# Mutating a minibinder against a CENP-V/GFA domain-containing protein

The target is a CENP-V/GFA domain-containing protein, or possibly one domain of it.

Target sequence: MTKTYTGSCHCGAVRFEADIDLSKGTFKCNCSICTKSRNWLAMVKPEAFRLLKGEADLADYQFGRKVIHHLFCRHCGIHPFGWADSPDFGGKGYAVNILSLDDVPEKELVDAPVTYTDGRNDNWKEPPTETRYL

Starting binder sequence: GPEALRRLEQRMKDLVDGLAGQMTEAMLVWIQAQIYDQAADDGENFTEEEREQLRKKSKELRKRHRRLRREAERRQAAEAAAQ

Folding the sequences together gives this model.
């Protein structure tokens, strides 16, 4: 069942809401930006995402083809979410780091299905050979 | 085996509910295709015949995703031209 969660960075400058059903699936990727950011992501359409505070406190890191906006709090460095406007998502979509959500019951995190992607090798059809460190 | 296939099919049915609250159709179809592809690589839980059926399901979803992707490209182009 979809729930409305509040999320934040560590210092409190950035706050948002997202409507997510964690039981419908989450993602972890072995690519360098995801491993360095410790991303555990839920994909969310724009209608299910609301930035509440801190637009001016978010810095926007882009690299490569510069399609993905890797947002982080300029004060504490937390990466609470990113976005891309891509035909692959049917338009704009957000990737929310689910460990930036506030007050998530531990059982929901434990039970959330994880799809692992091999972004290091640009292989979206097969999982990475190793996922235990992700 | 039949039990693993039933669990997978139930998971796919349950994912459709995400369209109403969280995900676009393009996101959902892409996710479903990934799950079928990863299941088709699982020889411990699925027979060779079952894995071939799962590959076919993924192929159909990826075809549908390409159609949705092209529709989104056309919408983006139309929006850019209107600006």
């Amino acid at each position: 069942m979809t729930k409305t969660y509040t999320g934040s960075c560590h210092c409190g400058a950035v706050r948002f809401e997202a409507d997510i059903d964690l039981s419908k699936g989450t993602f972890k990727c072995n690519c360098s930006i995801c491993t360095k950011s410790r991303n555990w992501l839920a994909m969310v359409k724009p209608e299910a995402f609301r930035l509440l505070k801190g637009e001016a406190d978010l810095a926007d890191y882009q690299f490569g083809r510069k399609v993905i906006h890797h947002l982080f709090c300029r004060h504490c460095g937390i990466h609470p979410f990113g976005w891309a406007d891509s035909p692959d998502f049917g338009g704009k979509g957000y990737a929310v780091n689910i460990l930036s959500l506030d007050d998530v019951p531990e059982k929901e995190l434990v039970d959330a299905p994880v799809t692992y992607t091999d972004g290091r090798n640009d292989n979206w059809k097969e999982p990475p050979t190793e996922t235990r460190y992700l | 085996g039949p039990e693993a296939l039933r669990r997978l099919e139930q998971r796919m049915k349950d994912l459709v509910d995400g369209l109403a609250g969280q995900m676009t159709e393009a996101m959902l179809v892409w996710i479903q295709a990934q799950i079928y592809d990863q299941a088709a690589d699982d020889g411990e839980n699925f027979t060779e015949e079952e894995r071939e059926q799962l590959r076919k399901k993924s192929k159909e979803l990826r075809k549908r995703h390409r159609r949705l992707r092209r529709e989104a490209e056309r919408r983006q182009a139309a929006e850019a031209a209107a600006q």

Nothing here has been tested at the bench: all structures and effects on binding come from computation.

## Trial 1. What comes of mutating the binder's leucine 15 to glutamine and glutamine 76 to tyrosine?

Prediction: Computed binding goes down sharply, so the starting sequence remains the working design. Leu15 originally rests against target Lys24, while Gln76 hydrogen-bonds to target Asp85 and touches Pro87. The double mutant cannot be placed reliably, and neither mutation can be blamed individually.

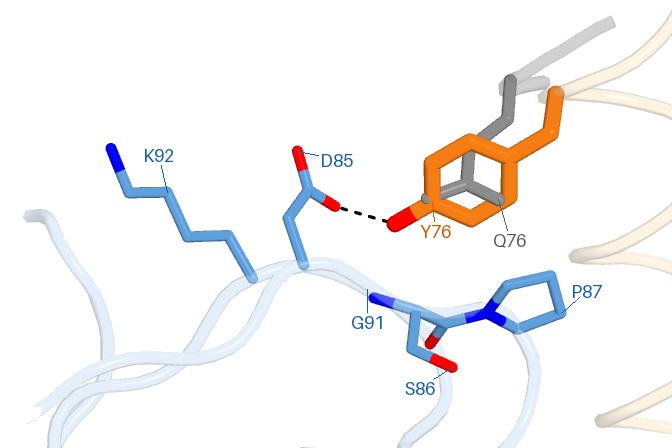
Glutamine 76 (gray) to tyrosine (orange), with target residues including Asp85 and Pro87 in blue. Only one of the repeated predictions is pictured each time, with dashes for its possible hydrogen bonds; only those that persist from model to model count as bonds in the text.

## Trial 2. What does tryptophan 30 to methionine do?

Prediction: The mutant ranks higher and becomes the working design. In helix 2, Trp30 lies against target Phe27 and Met43, whereas Met30 meets Phe89. Binder Arg62 gains a hydrogen bond to the target's Trp124 backbone, and binder Arg69 settles against target Asp88. A slimmer, flexible hydrophobic side chain may let the helices seat better.

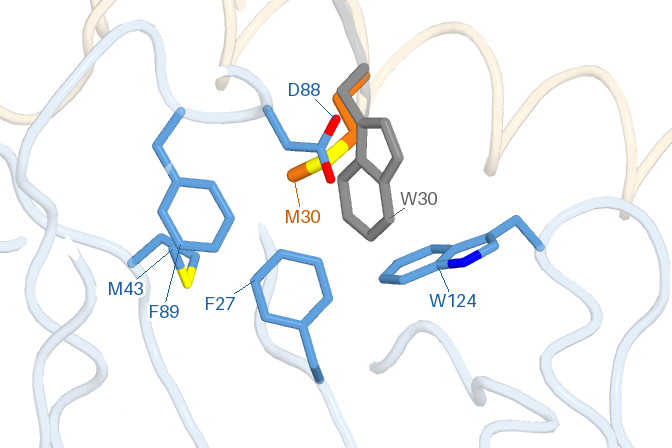
Tryptophan 30 to methionine, near target Phe27, Met43 and Phe89.

## Trial 3. How does glycine 18 to arginine fare?

Prediction: The calculation strongly disfavors it, and it is dropped. Gly18, in helix 1, only grazes target Lys24. With arginine there, no dependable bound arrangement emerges, perhaps because the long side chain lacks room as this design sits.

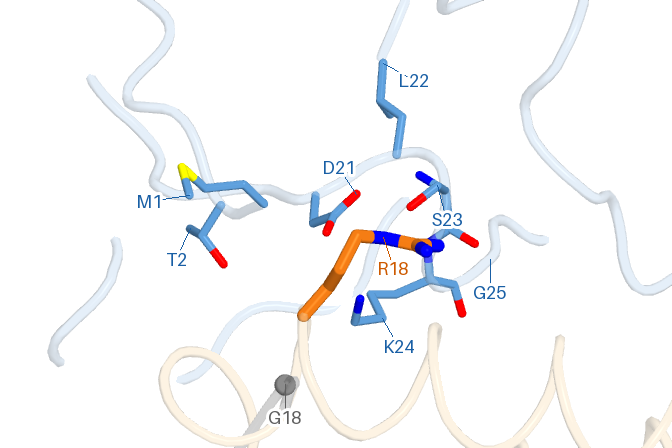
Glycine 18 to arginine, overlaid on the earlier pose near target Asp21, Lys24 and Gly25.

## Trial 4. What follows from arginine 11 to tryptophan?

Prediction: Computed binding is essentially unchanged, and Arg11 stays. In helix 1, the arginine touches target Pro113. Tryptophan instead hydrogen-bonds to the target's Trp124 backbone and lies along Lys125, Glu126 and Pro127. Binder Asp14, Leu19 and Arg62 lose hydrogen bonds to the target, which may cancel that gain.

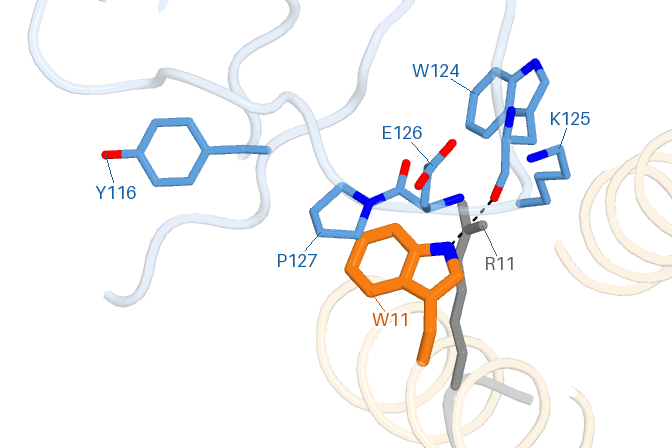
Arginine 11 to tryptophan near target Tyr116 and Trp124 to Pro127, with the old binder overlaid on the new pose.

## Trial 5. What is the effect of alanine 26 to tyrosine?

Prediction: This variant ranks far lower and is set aside. Ala26, in helix 2, sits at the edge of the target's Pro87 to Gly90 stretch. The mutant has no reliable placement, and a plausible reason is that an aromatic ring crowds a space suited to a methyl group.

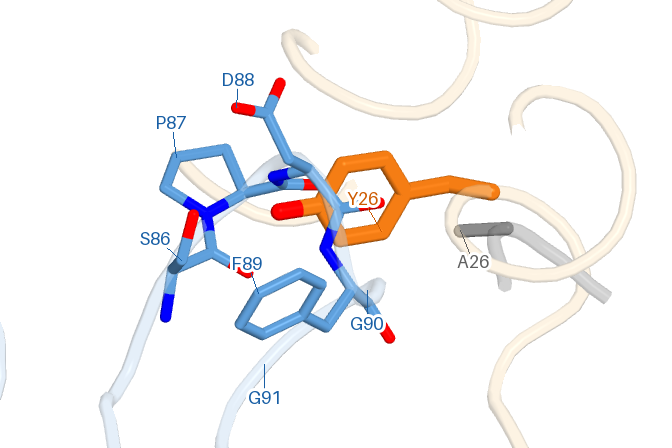
Alanine 26 to tyrosine, overlaid on the earlier pose beside target Ser86 to Gly91.

## Trial 6. What happens on changing arginine 62 to glutamate?

Prediction: The mutation is predicted to diminish binding greatly and is not kept. From helix 3, Arg62 hydrogen-bonds to the target's Trp124 backbone and leans on Lys125. Glutamate forms a salt bridge with that lysine but cannot donate the hydrogen bond. Helix 1 contacts also rearrange, with binder Leu15 leaving target Lys24. The new charge pair apparently fails to cover these losses.

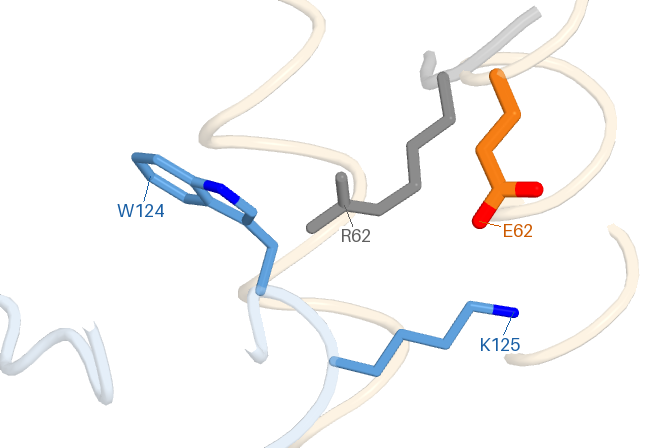
Arginine 62 to glutamate, beside target Trp124 and Lys125.

## Trial 7. Where does glutamine 34 to tyrosine lead?

Prediction: Computed binding goes far down, so Gln34 remains. This helix 2 glutamine touches target Trp124. Tyrosine spreads across target Thr115 to Thr117 and Trp124 to Glu126, adding hydrogen bonds to the backbone. However, binder Arg11, Asp14 and Leu15 lose contacts, suggesting that the ring's local fit comes at the expense of helix 1.

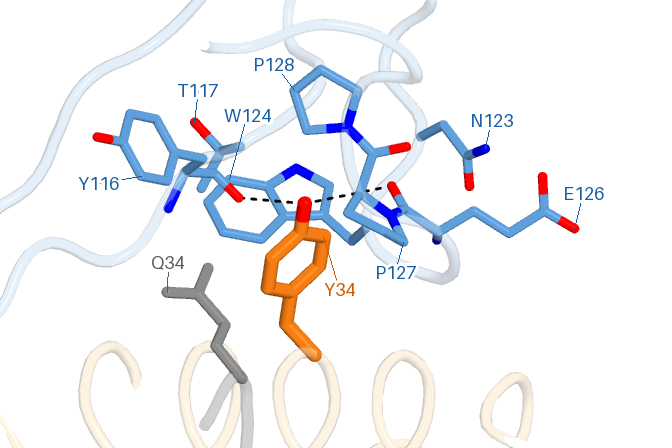
Glutamine 34 to tyrosine, among target Tyr116, Thr117, Trp124 and Glu126.

## Trial 8. What do glycine 18 to arginine and threonine 24 to histidine do together?

Prediction: The pair is favored by the calculation, and both mutations enter the working design. Arg18 hydrogen-bonds to target Thr115 and the Val114 backbone. In the binder's loop, Thr24 touches target Lys45 and bonds to the Phe89 backbone; His24 instead covers Phe89 to Gly91 and bonds to the Lys92 backbone. The binder shifts, and its Arg11 leaves target Pro113 to hydrogen-bond with the backbones of Tyr116 and Trp124.

Arg18 alone ranks far lower in trial 3, so histidine may permit a position that accommodates it. His24 is not tried alone, leaving the credit undivided.

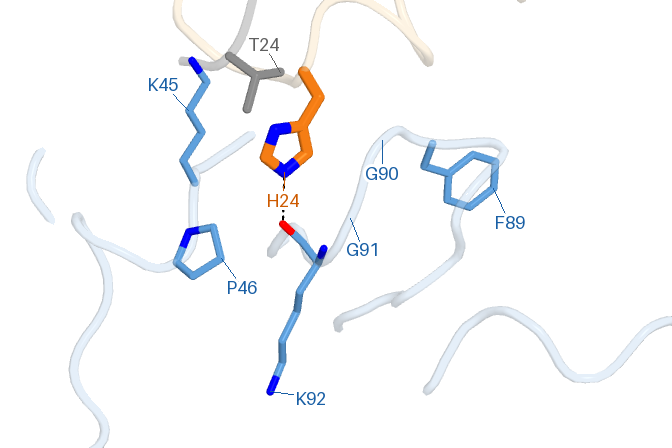
Threonine 24 to histidine, near target Lys45 and Phe89 to Lys92.

## Trial 9. How does arginine 11 to tryptophan fare in this working design?

Prediction: It ranks far lower and is discarded. Arg11 now bonds to the target backbone at Tyr116 and Trp124, while tryptophan finds no lasting contact. Binder Arg18 also loses its hydrogen bonds to target Val114 and Thr115. The mutation that is neutral in trial 4 probably costs more here because the arginine has a new role.

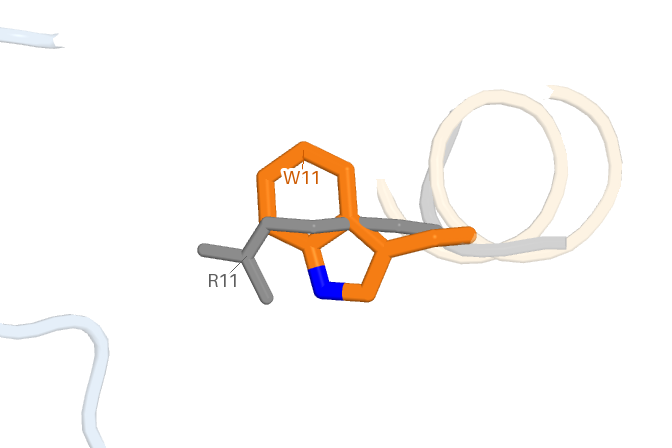
Arginine 11 to tryptophan, with the old binder overlaid on the new pose and no target residue near enough to draw.

## Trial 10. What results from leucine 19 to asparagine?

Prediction: Computed binding goes down steeply, and the mutation is left behind. Leu19, in helix 1, rests on target Phe27, whereas asparagine bonds to the target's Lys24 backbone. The binder moves, and its Arg11 loses its hydrogen bonds. A small polar amide seems a poor substitute for hydrophobic contact with the ring.

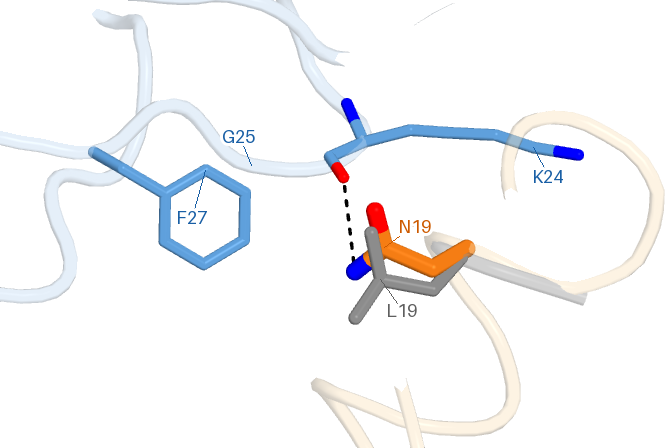
Leucine 19 to asparagine near target Lys24, Gly25 and Phe27, with the old binder overlaid on the new pose.

## Trial 11. What results from leucine 19 to phenylalanine?

Prediction: This mutation is predicted to boost binding and joins the working design. Phe19 keeps leucine's contact with target Phe27 and extends to Gly25, Thr26 and Thr115. Binder Arg18 gains contact with target Lys24, as does binder Met27 with target Met43. The broader nonpolar side chain likely fills this patch more completely.

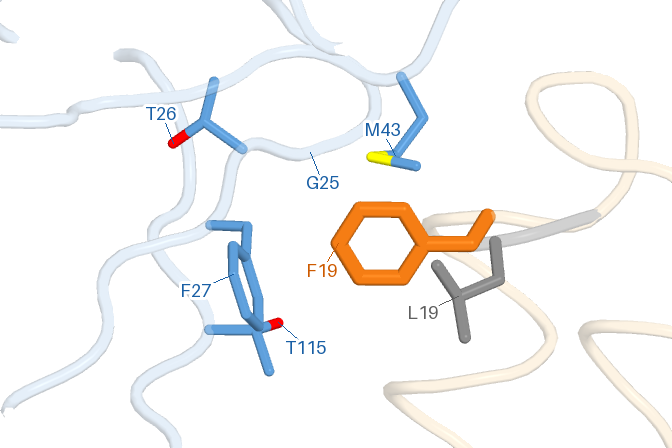
Leucine 19 to phenylalanine, among target Gly25, Thr26, Phe27 and Thr115.

## Trial 12. What about arginine 11 to methionine with methionine 27 to arginine?

Prediction: The combination is heavily disfavored by the calculation, and neither mutation is kept. No trustworthy complex emerges. Methionine cannot reproduce Arg11's hydrogen bonds to the target backbone, and Arg27 puts a charge where helix 2 meets the target's hydrophobic Met43 and Phe89. Either change, or both, could be responsible.

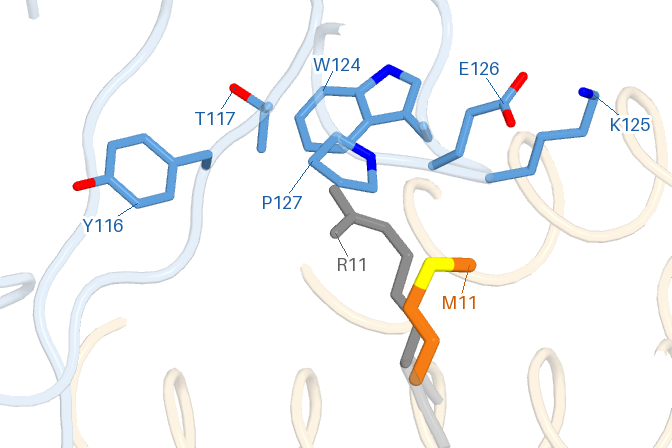
Arginine 11 to methionine, overlaid on the earlier pose near target Tyr116 and Trp124 to Pro127.

## Trial 13. How do arginine 18 to glycine and histidine 24 to valine play out?

Prediction: The variant ranks much lower, so Arg18 and His24 stay. Glycine gives up the hydrogen bonds to target Val114 and Thr115. Valine touches only target Gly90, without histidine's bond to Lys92. Binder Phe19 also loses much of its footprint. These losses plausibly add up, though each mutation's share is unknown.

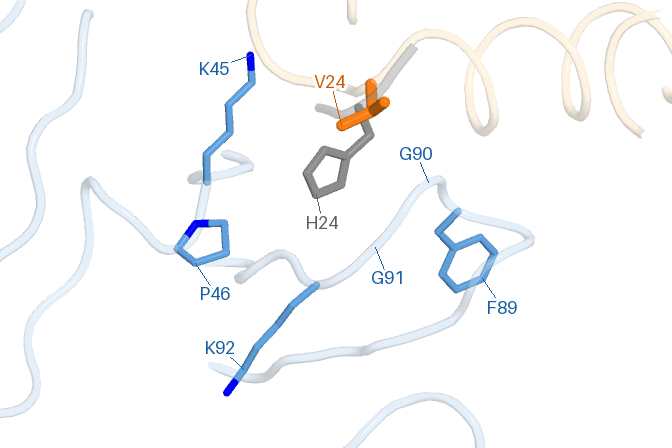
Histidine 24 to valine, near target Lys45 and Phe89 to Lys92.

## Trial 14. What does alanine 72 to valine do?

Prediction: The ranking holds about level, and the working design retains Ala72. Both side chains lie against target Pro87 and Gly90 from helix 3, although with valine, binder Arg75 loses its hydrogen bond to Gly90. The extra bulk appears tolerated but reaches nothing new.

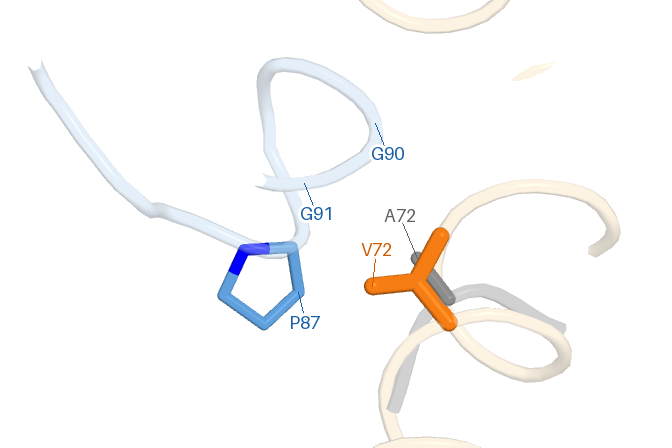
Alanine 72 to valine, beside target Pro87, Gly90 and Gly91.

## Trial 15. What is the effect of arginine 75 to valine?

Prediction: Computed binding stays much the same, and the mutation is not adopted. Arg75, in helix 3, hydrogen-bonds to the target's Gly90 backbone, while valine makes no persistent contact. Elsewhere, binder Gln22 loses hydrogen bonds and binder Arg18 gains one to target Gly25. Together with trial 14, this suggests that the Gly90 bond is dispensable.

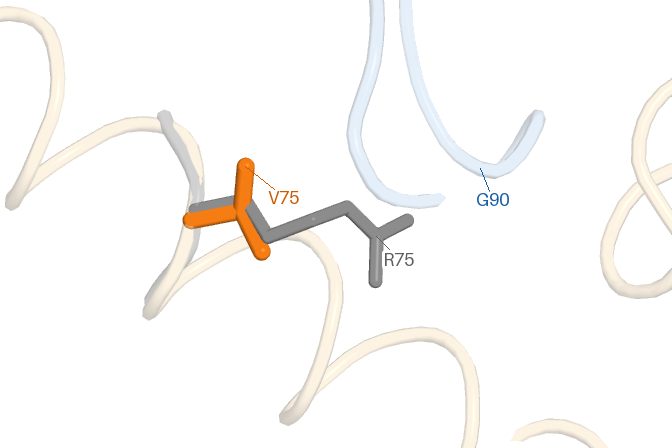
Arginine 75 to valine, beside target Gly90.

## Trial 16. What follows from arginine 11 to serine?

Prediction: Computed binding goes down, and arginine is retained. Serine has no stable contact and is presumably too short to reach the target backbone at Tyr116 and Trp124 as Arg11 does. Binder Leu8 also parts from target Lys125, and binder Arg18 from target Lys24 and Gly25.

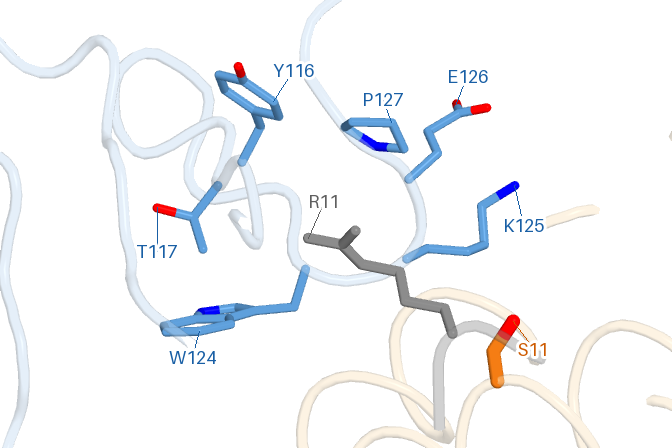
Arginine 11 to serine, near target Tyr116 and Trp124 to Pro127.

## Trial 17. How does alanine 26 to histidine fare?

Prediction: The calculation strongly disfavors it, leaving the working design unchanged. Ala26 only brushes target Pro87 to Gly90, and the histidine variant cannot be positioned with any certainty. As with tyrosine, a ring may be too bulky here: light contact need not mean spare room.

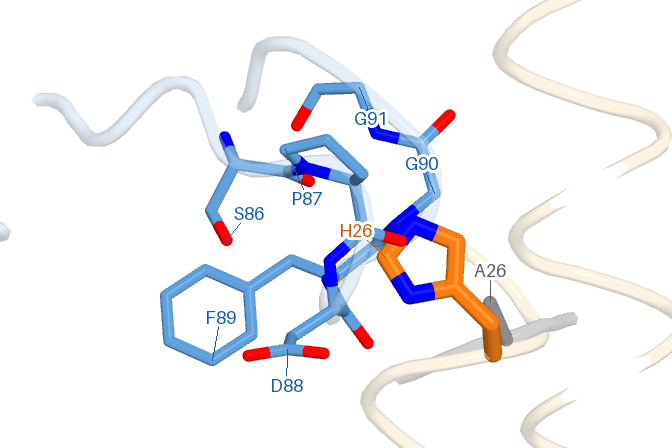
Alanine 26 to histidine, overlaid on the earlier pose beside target Ser86 to Gly91.

## Which design ranks highest overall?

The working design from trial 11 leads, ranking far above the start with a confidently predicted interface. It carries glycine 18 to arginine, leucine 19 to phenylalanine, threonine 24 to histidine and tryptophan 30 to methionine.

Final binder sequence: GPEALRRLEQRMKDLVDRFAGQMHEAMLVMIQAQIYDQAADDGENFTEEEREQLRKKSKELRKRHRRLRREAERRQAAEAAAQ

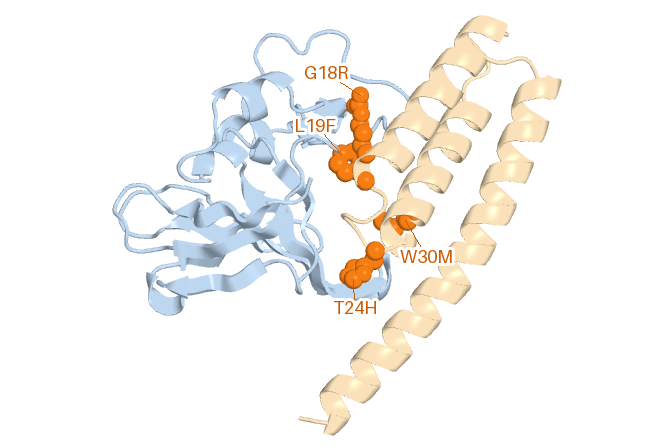
The whole final complex, with the target pale blue, the binder pale orange and side chains that differ from the start as orange spheres.

## What does this target want from a binder?

The predictions favor a hydrophobic center. An aromatic ring at binder position 19 covers target Phe27 and its neighbors, while flexible methionines at binder positions 27 and 30 together meet target Met43 and Phe89.

Around that center, they favor side chains that hydrogen-bond to the target's backbone. Binder Arg11 reaches target Tyr116 and Trp124, and once it does, every variant replacing it ranks lower. Binder Arg18 and His24, favored as a pair, reach target Val114 and Lys92 respectively. Binder positions 72 and 75 look more forgiving, as each accepts valine.

In the binder, the calculations argue against rings at position 26, asparagine at 19, tyrosine at 34 and glutamate at 62. The last three all make new contacts yet rank far lower, so a local gain is best judged alongside what the rest of the interface gives up.